A binder for this site had to lie along a helical surface on which aliphatic and aromatic side chains alternate with amides and charges, covering the nonpolar patches while accommodating the polar groups between them. The target was vacuolar protein sorting-associated protein 24 homolog 1 from Petrosaviidae, possibly a single domain of it. All structures were computed, and each effect reported here reflects a model's assessment of the predicted interface rather than a measurement.

Target sequence: METVKSLLKPKPTPQQQLREWQRRLRNEGRNIDRQIRDVQREEKKVEKAIREAAKRNDMGSAKALAMEVVRSRKAVNRLYENKAQLNSISMHLGEIVGTNN

Starting binder, two helices joined by a loop: ESKAVRKLRRLIRKLKRKARSKRRTAERNLEEAEESGSSGSGFLDRVLIENAKVQLPMFRKLERLLDKLYQ

This is the structural model for those sequences.
């Protein structure tokens, strides 16, 4: 029902644009969740490589790889912060939509 | 000016500040990636750069929408 009405309105109203932005923010939040999982999966591979380097007593490689894990964890924290900020923006858009009558 | 209009203007101003902050962060992240761009090119750098590349135009467009609503 709503899809047909959207096709019949060539120029969206400001309220319609705000609701579309809420959907975009929710979609980006799900994309961030996927990115977090991808980073964590790659982090596990690096942790395995650390153990393999330690087994062959290659402590230089183990150190460099451990630094990559630290960078990975910082990236995950930043992605979580990013997601929280998107949720906050979506909430404020909802307040604007509810006030703009 | 009515109470409802003042509230709406205040909410739009707050949201515009948040969107601008996110845009500036994405710009800074892309600039930092360009300064170190050939040094690492690791998976993490690519994820952060792709995130910034998606969000920069998104928040630019949101800022433009909010400018139209801000009276």
């Amino acid at each position: 029902m709503e899809t047909v009405k959207s096709l019949l309105k060539p120029k969206p109203t400001p309220q319609q644009q705000l609701r579309e932005w809420q959907r975009r923010l929710r979609n980006e939040g799900r994309n961030i969740d996927r990115q977090i999982r991808d980073v964590q999966r790659e982090e596990k591979k690096v942790e395995k490589a650390i153990r393999e380097a330690a087994k062959r007593n290659d402590m230089g490689s183990a150190k460099a790889l451990a630094m990559e894990v630290v960078r990975s964890r910082k990236a995950v924290n930043r992605l979580y912060e990013n997601k929280a900020q998107l949720n906050s923006i979506s909430m404020h858009l909802g307040e604007i939509v509810g006030t703009n009558n | 000016e009515s109470k409802a209009v003042r509230k709406l203007r205040r909410l739009i101003r707050k949201l515009k500040r948040k969107a601008r902050s996110k845009r500036r962060t994405a710009e800074r992240n892309l600039e930092e990636a360009e300064e170190s761009g050939s040094s690492g090119s690791g998976f993490l750098d690519r994820v952060l750069i792709e995130n910034a590349k998606v969000q920069l135009p998104m928040f630019r467009k949101l800022e433009r929408l909010l400018d139209k609503l801000y009276q």

## Round 1: L62E

L62E, in the binder's second helix, was predicted to be damaging. Leu62 had rested against the target's Trp21, and the variant could not be placed with confidence. A carboxylate is costly to bury and was probably a poor partner for the indole ring.

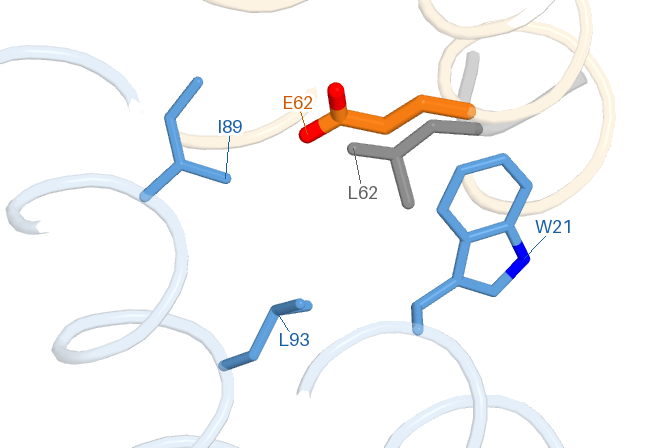
L62E overlaid on the earlier pose near Trp21, Ile89 and Leu93, with the old side chain gray, the new one orange and target residues blue. The close-ups each come from a single predicted structure, whose polar contacts are dashed; the description keeps to bonds found in a majority of the models.

## Round 2: F43L

F43L gave a poorer predicted binder. Phe43, early in the second helix, had lain across the target's Asp38, Val39 and Glu42; with leucine, no reliable binding geometry emerged. The broad ring may have covered this partly polar patch as a smaller, branched side chain could not.

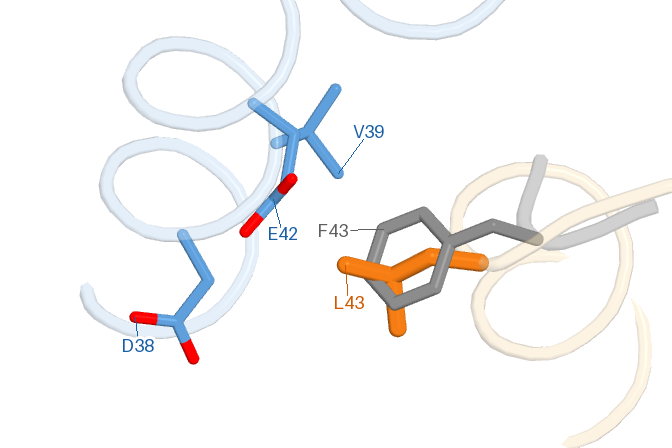
F43L with target residues Asp38, Val39 and Glu42.

## Round 3: N51G

The replacement N51G was predicted to be damaging. From the second helix, Asn51 had hydrogen bonded to the target's Gln35 and Asn82. Glycine has no side chain to do so and tends to destabilize helices, and either could account for the variant's uncertain placement.

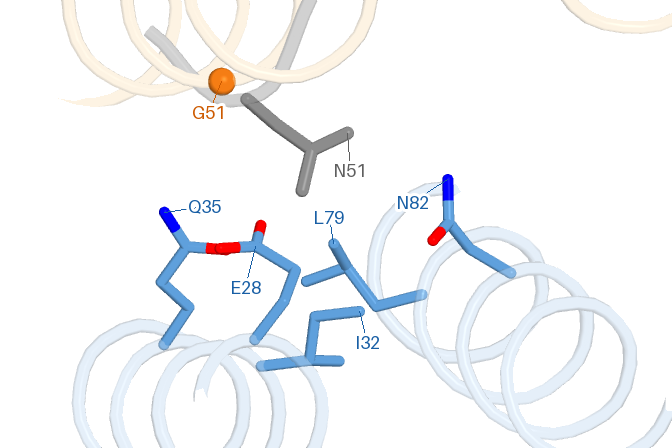
N51G overlaid on the earlier pose among target residues Glu28, Ile32, Gln35, Leu79 and Asn82.

## Round 4: K22Q

K22Q, in the first helix, was predicted to be strongly advantageous and became the incumbent. Lys22 had packed against and hydrogen bonded to the target's Gln85. Gln22 kept the packing but bonded to Asn82 instead. A neutral amide, able both to donate and to accept hydrogen bonds, plausibly suited this amide-rich patch better than a positive charge.

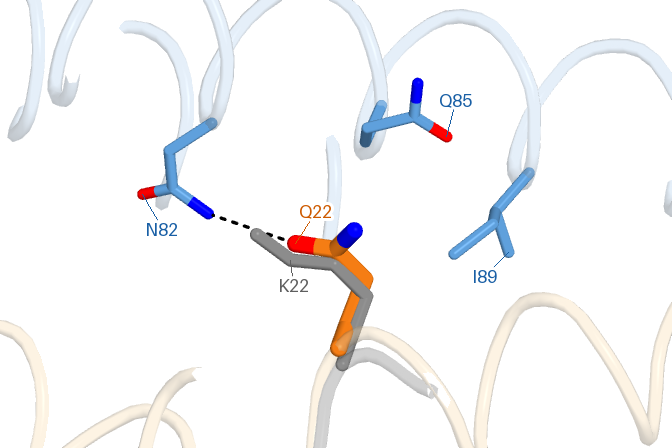
K22Q with target residues Asn82, Gln85 and Ile89.

## Round 5: N51T

Relative to the new incumbent, N51T was a much poorer predicted binder and had no dependable pose. Although polar, threonine is shorter than asparagine and branches close to the backbone, so its hydroxyl may have fallen short of the target's Gln35 and Asn82, the partners of Asn51.

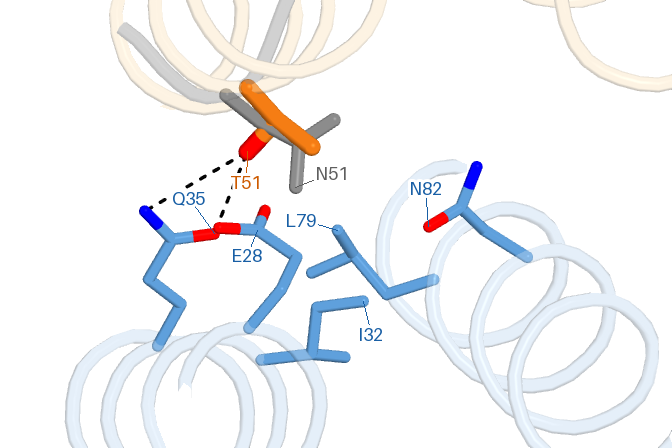
N51T among target residues Glu28, Ile32, Gln35, Leu79 and Asn82.

## Round 6: K14E

K14E was predicted to be damaging. Lys14, in the first helix, had leaned on the target's His92, and Glu14 formed a hydrogen bond to that residue. The contacts did not explain the decline, although the charge reversal might have mattered beyond this one pairing.

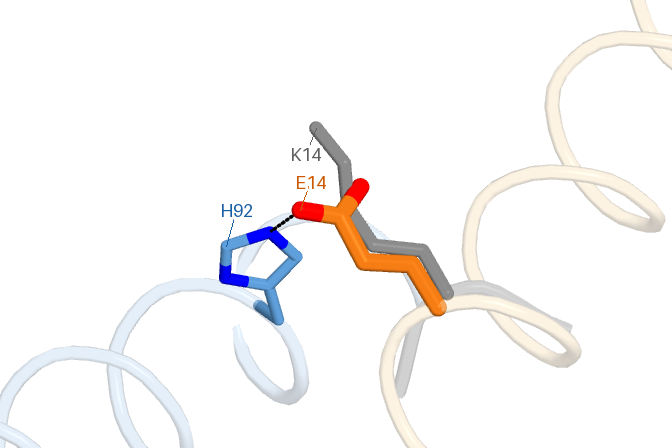
K14E beside target residue His92.

## Round 7: I12V

I12V was predicted to be tolerated, with no clear gain, and the incumbent stayed. Isoleucine and valine at this first-helix position both touched the target's Ile96, suggesting that the extra carbon of isoleucine contributed little.

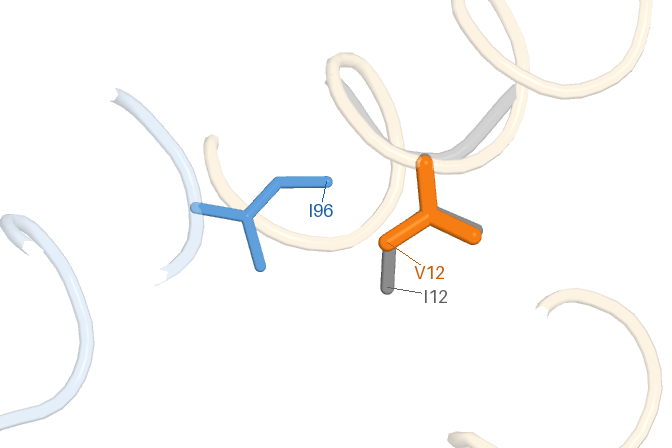
I12V beside target residue Ile96.

## Round 8: M58F

A far poorer predicted binder resulted from M58F. Met58, in the second helix, had fitted against the target's Trp21, Leu25 and Glu28. Phe58 still met Trp21 and Leu25 but exchanged Glu28 for Arg24. Flexible methionine probably followed this surface more closely than a rigid ring could.

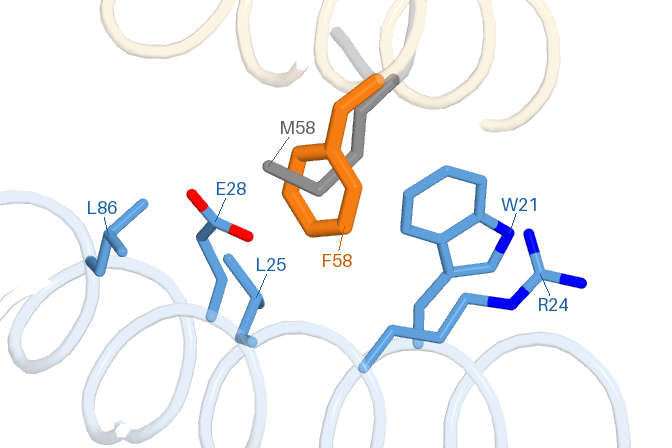
M58F with target residues Trp21, Arg24, Leu25, Glu28 and Leu86.

## Round 9: N51V

N51V was predicted to be severely damaging. Val51 touched the target's Ile32 but could not make the hydrogen bonds of Asn51 to Gln35 and Asn82. The new nonpolar contact apparently did not compensate for removing a polar partner from the site.

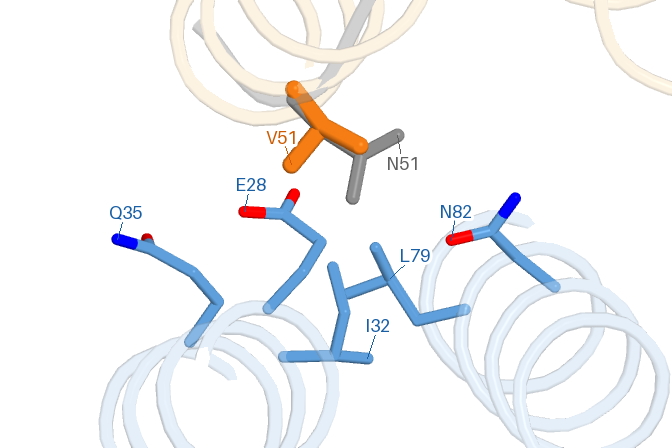
N51V among target residues Glu28, Ile32, Gln35, Leu79 and Asn82.

## Round 10: L15W

L15W left predicted binding essentially unchanged and was not retained. Leu15 had contacted the target's Ile89, His92, Leu93 and Ile96, whereas Trp15 lay against Asn82 and Gln85. The binder's Leu8 moved onto Ile89 and Leu93, and its Val5 onto Ile96. The first helix seemed able to slide, keeping the hydrophobic patch covered with other residues.

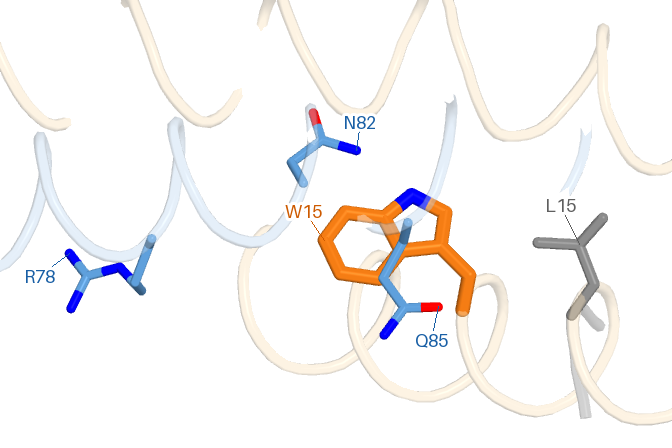
L15W near target residues Arg78, Asn82 and Gln85, with the old binder overlaid on the new pose.

## Round 11: L8M

The replacement L8M was predicted to be tolerated, without displacing the incumbent. Near the start of the first helix, Leu8 had packed against the target's Ile96, while Met8 reached Thr99. One peripheral contact appeared to serve about as well as the other.

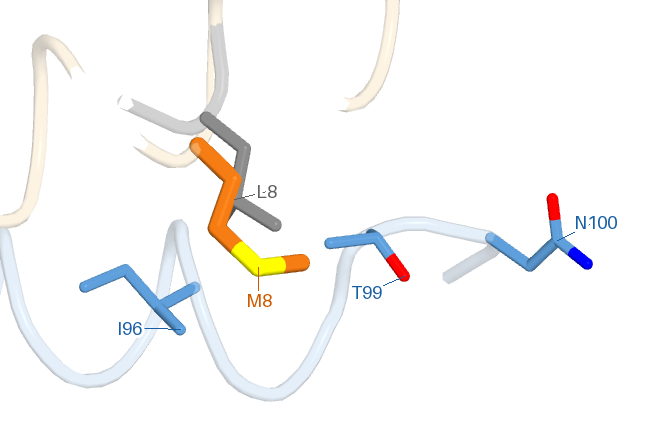
L8M with target residues Ile96, Thr99 and Asn100.

## Round 12: E32Q

E32Q was neither a better nor a poorer predicted binder and was set aside. Glu32, late in the first helix, had formed a salt bridge with the target's Arg78, which Gln32 only grazed. The ion pair evidently added little, as is common where water competes for charged groups.

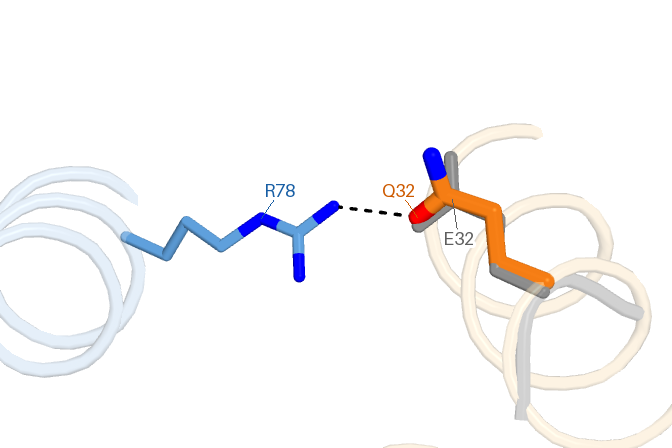
E32Q beside target residue Arg78.

## Round 13: Q55S

Q55S was predicted to be highly damaging. Gln55, in the second helix, had hydrogen bonded to the target's Glu28 and Asn82 and packed against Glu28. Ser55 scarcely reached Glu28, and the binder's Lys61 came near the like-charged target Arg24. Serine was probably too short to stand in for the amide.

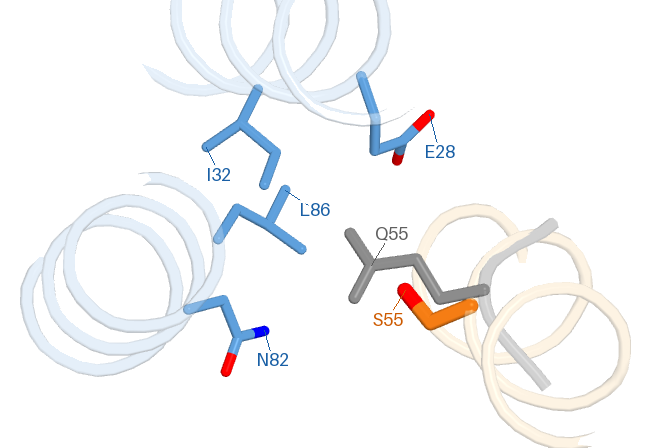
Q55S with target residues Glu28, Ile32, Asn82 and Leu86.

## Round 14: N51D

N51D was predicted to be tolerated, though it was not carried forward. Asp51 lost the bond to the target's Gln35 and sat near the negative Glu28, yet it kept the bond to Asn82 and packed against Leu79. First-helix contacts also rearranged. Set beside glycine, threonine and valine, this suggested that an asparagine-like shape able to bond to Asn82 was what counted.

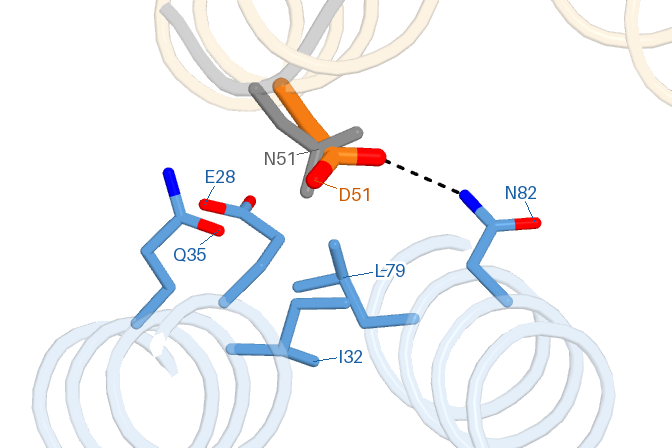
N51D among target residues Glu28, Ile32, Gln35, Leu79 and Asn82.

## Round 15: K18F

With K18F, the design became a much poorer predicted binder. Lys18, in the first helix, had hydrogen bonded to the target's Ser88 and lain along Ile89 and His92. Phenylalanine offers neither a polar tip nor a flexible stem, which may explain why the variant's position on the target was unresolved.

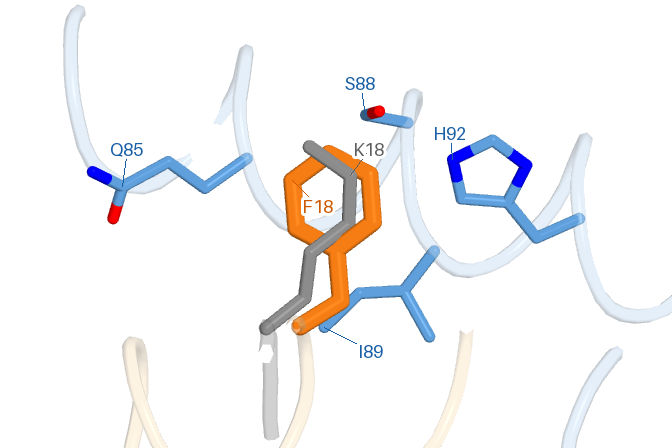
K18F with target residues Gln85, Ser88, Ile89 and His92.

## Round 16: L62I

L62I was predicted to be damaging. Ile62 retained the contact with the target's Trp21 and added Leu25, while the binder's Leu65 gained the target's Leu18, so lost packing was not an evident cause. Since glutamate had also fared poorly here, leucine's shape or helical preference may have mattered along with its hydrophobicity.

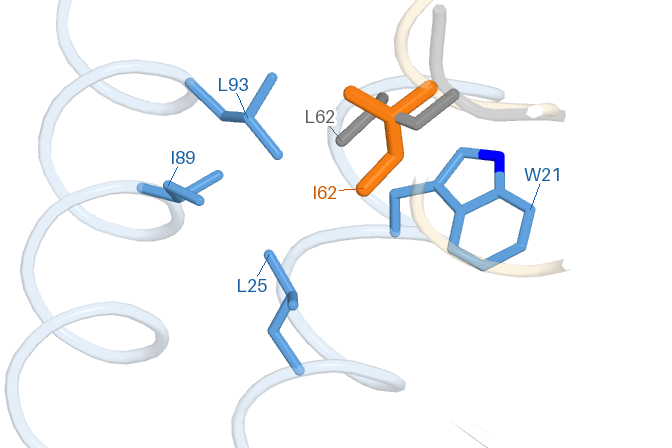
L62I with target residues Trp21, Leu25, Ile89 and Leu93.

## Round 17: S38D

S38D, in the binder's loop, gave a better predicted binder, and the K22Q/S38D design became the incumbent. Neither Ser38 nor Asp38 touched the target consistently, but the pose shifted. The binder's Leu8 moved from Ile96 to Ile89 and Leu93, Val5 took up Ile96, and Leu11 and Leu15 left Glu95 and Leu93, respectively. Similar repacking had brought no gain in round 10, so the benefit was presumably indirect and its cause remained unclear.

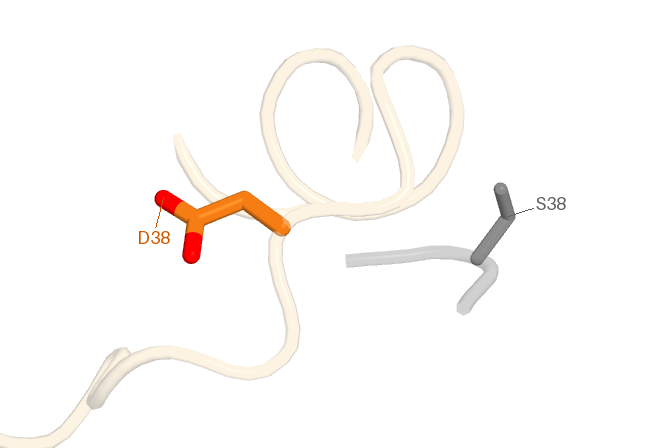
S38D with the old binder overlaid on the new pose and no target residue near enough to be drawn.

## Round 18: D45Y

D45Y was predicted to be tolerated and left the incumbent in place. Asp45, in the second helix, had formed a salt bridge with the target's Arg71, which Tyr45 merely brushed. Among other changes, the binder's Gln55 lost its contacts with Glu28, and Gln22 gained packing on Arg78. The salt bridge therefore seemed dispensable, and Asn82 may have been the more important partner of Gln55.

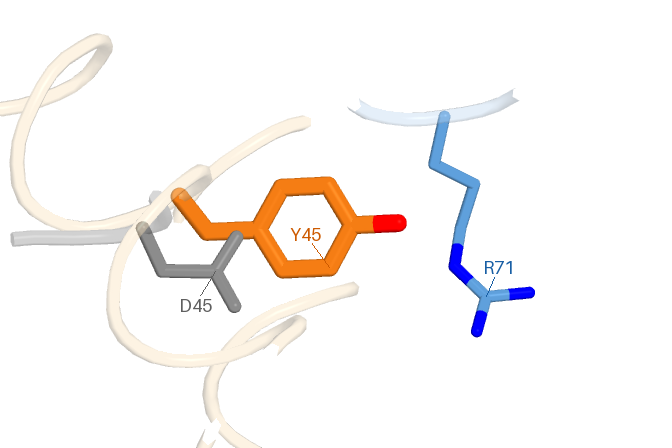
D45Y beside target residue Arg71.

## Round 19: L44N

Predicted binding was about the same with L44N, which was not adopted. Leu44, in the second helix, had packed against the target's Val39, Arg71, Ser72 and Ala75. Asn44 kept the last two and hydrogen bonded to Glu68 and Ser72, while the binder's Leu48 and Asn51 gained contact with Leu79. On this mixed surface, polar bonds apparently offset the lost nonpolar packing.

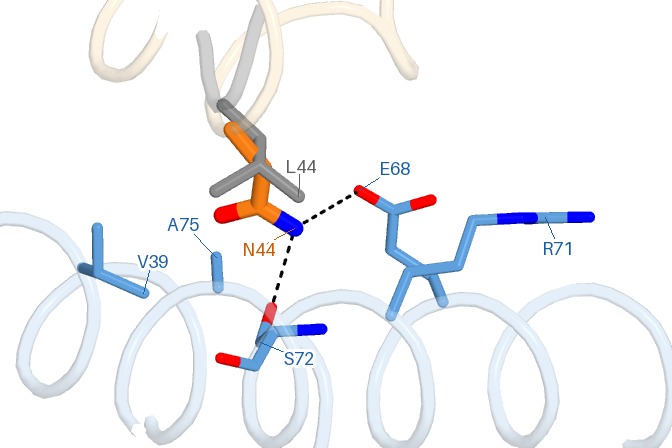
L44N with target residues Val39, Glu68, Arg71, Ser72 and Ala75.

## Final design and site preferences

The best design overall was K22Q/S38D, a far better predicted binder than the starting sequence, with a confidently modelled interface.

Final sequence: ESKAVRKLRRLIRKLKRKARSQRRTAERNLEEAEESGDSGSGFLDRVLIENAKVQLPMFRKLERLLDKLYQ

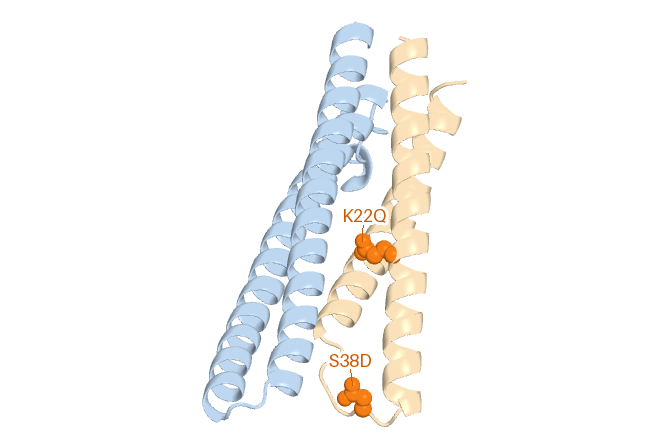
The final complex, with the target pale blue, the binder pale orange and the side chains that differ from the start as orange spheres.

The predictions favored an interface carried mainly by the binder's second helix. Its preferred nonpolar residues were an aromatic Phe43 over the target's Val39, a flexible Met58 against Trp21 and Leu25, and Leu62 against Trp21 and Leu93. Between these patches, the target's Asn82 called for hydrogen-bonding partners of sufficient reach: asparagine or aspartate at binder position 51 and glutamine at 55.

In the first helix, nonpolar residues covered the target's Ile89, Leu93 and Ile96 in more than one register. The predictions preferred glutamine at 22 and lysines at 14 and 18, although none of these was among the final pose's main contacts, and aspartate at loop position 38. Binder positions 8, 12, 15 and 44 accepted the alternatives tried, and the salt bridges from 32 and 45 could each be spared. Predicted binding suffered from glycine or β-branched residues at 51, a short side chain at 55, phenylalanine at 18 or 58, leucine at 43, glutamate at 14, and either glutamate or isoleucine at 62.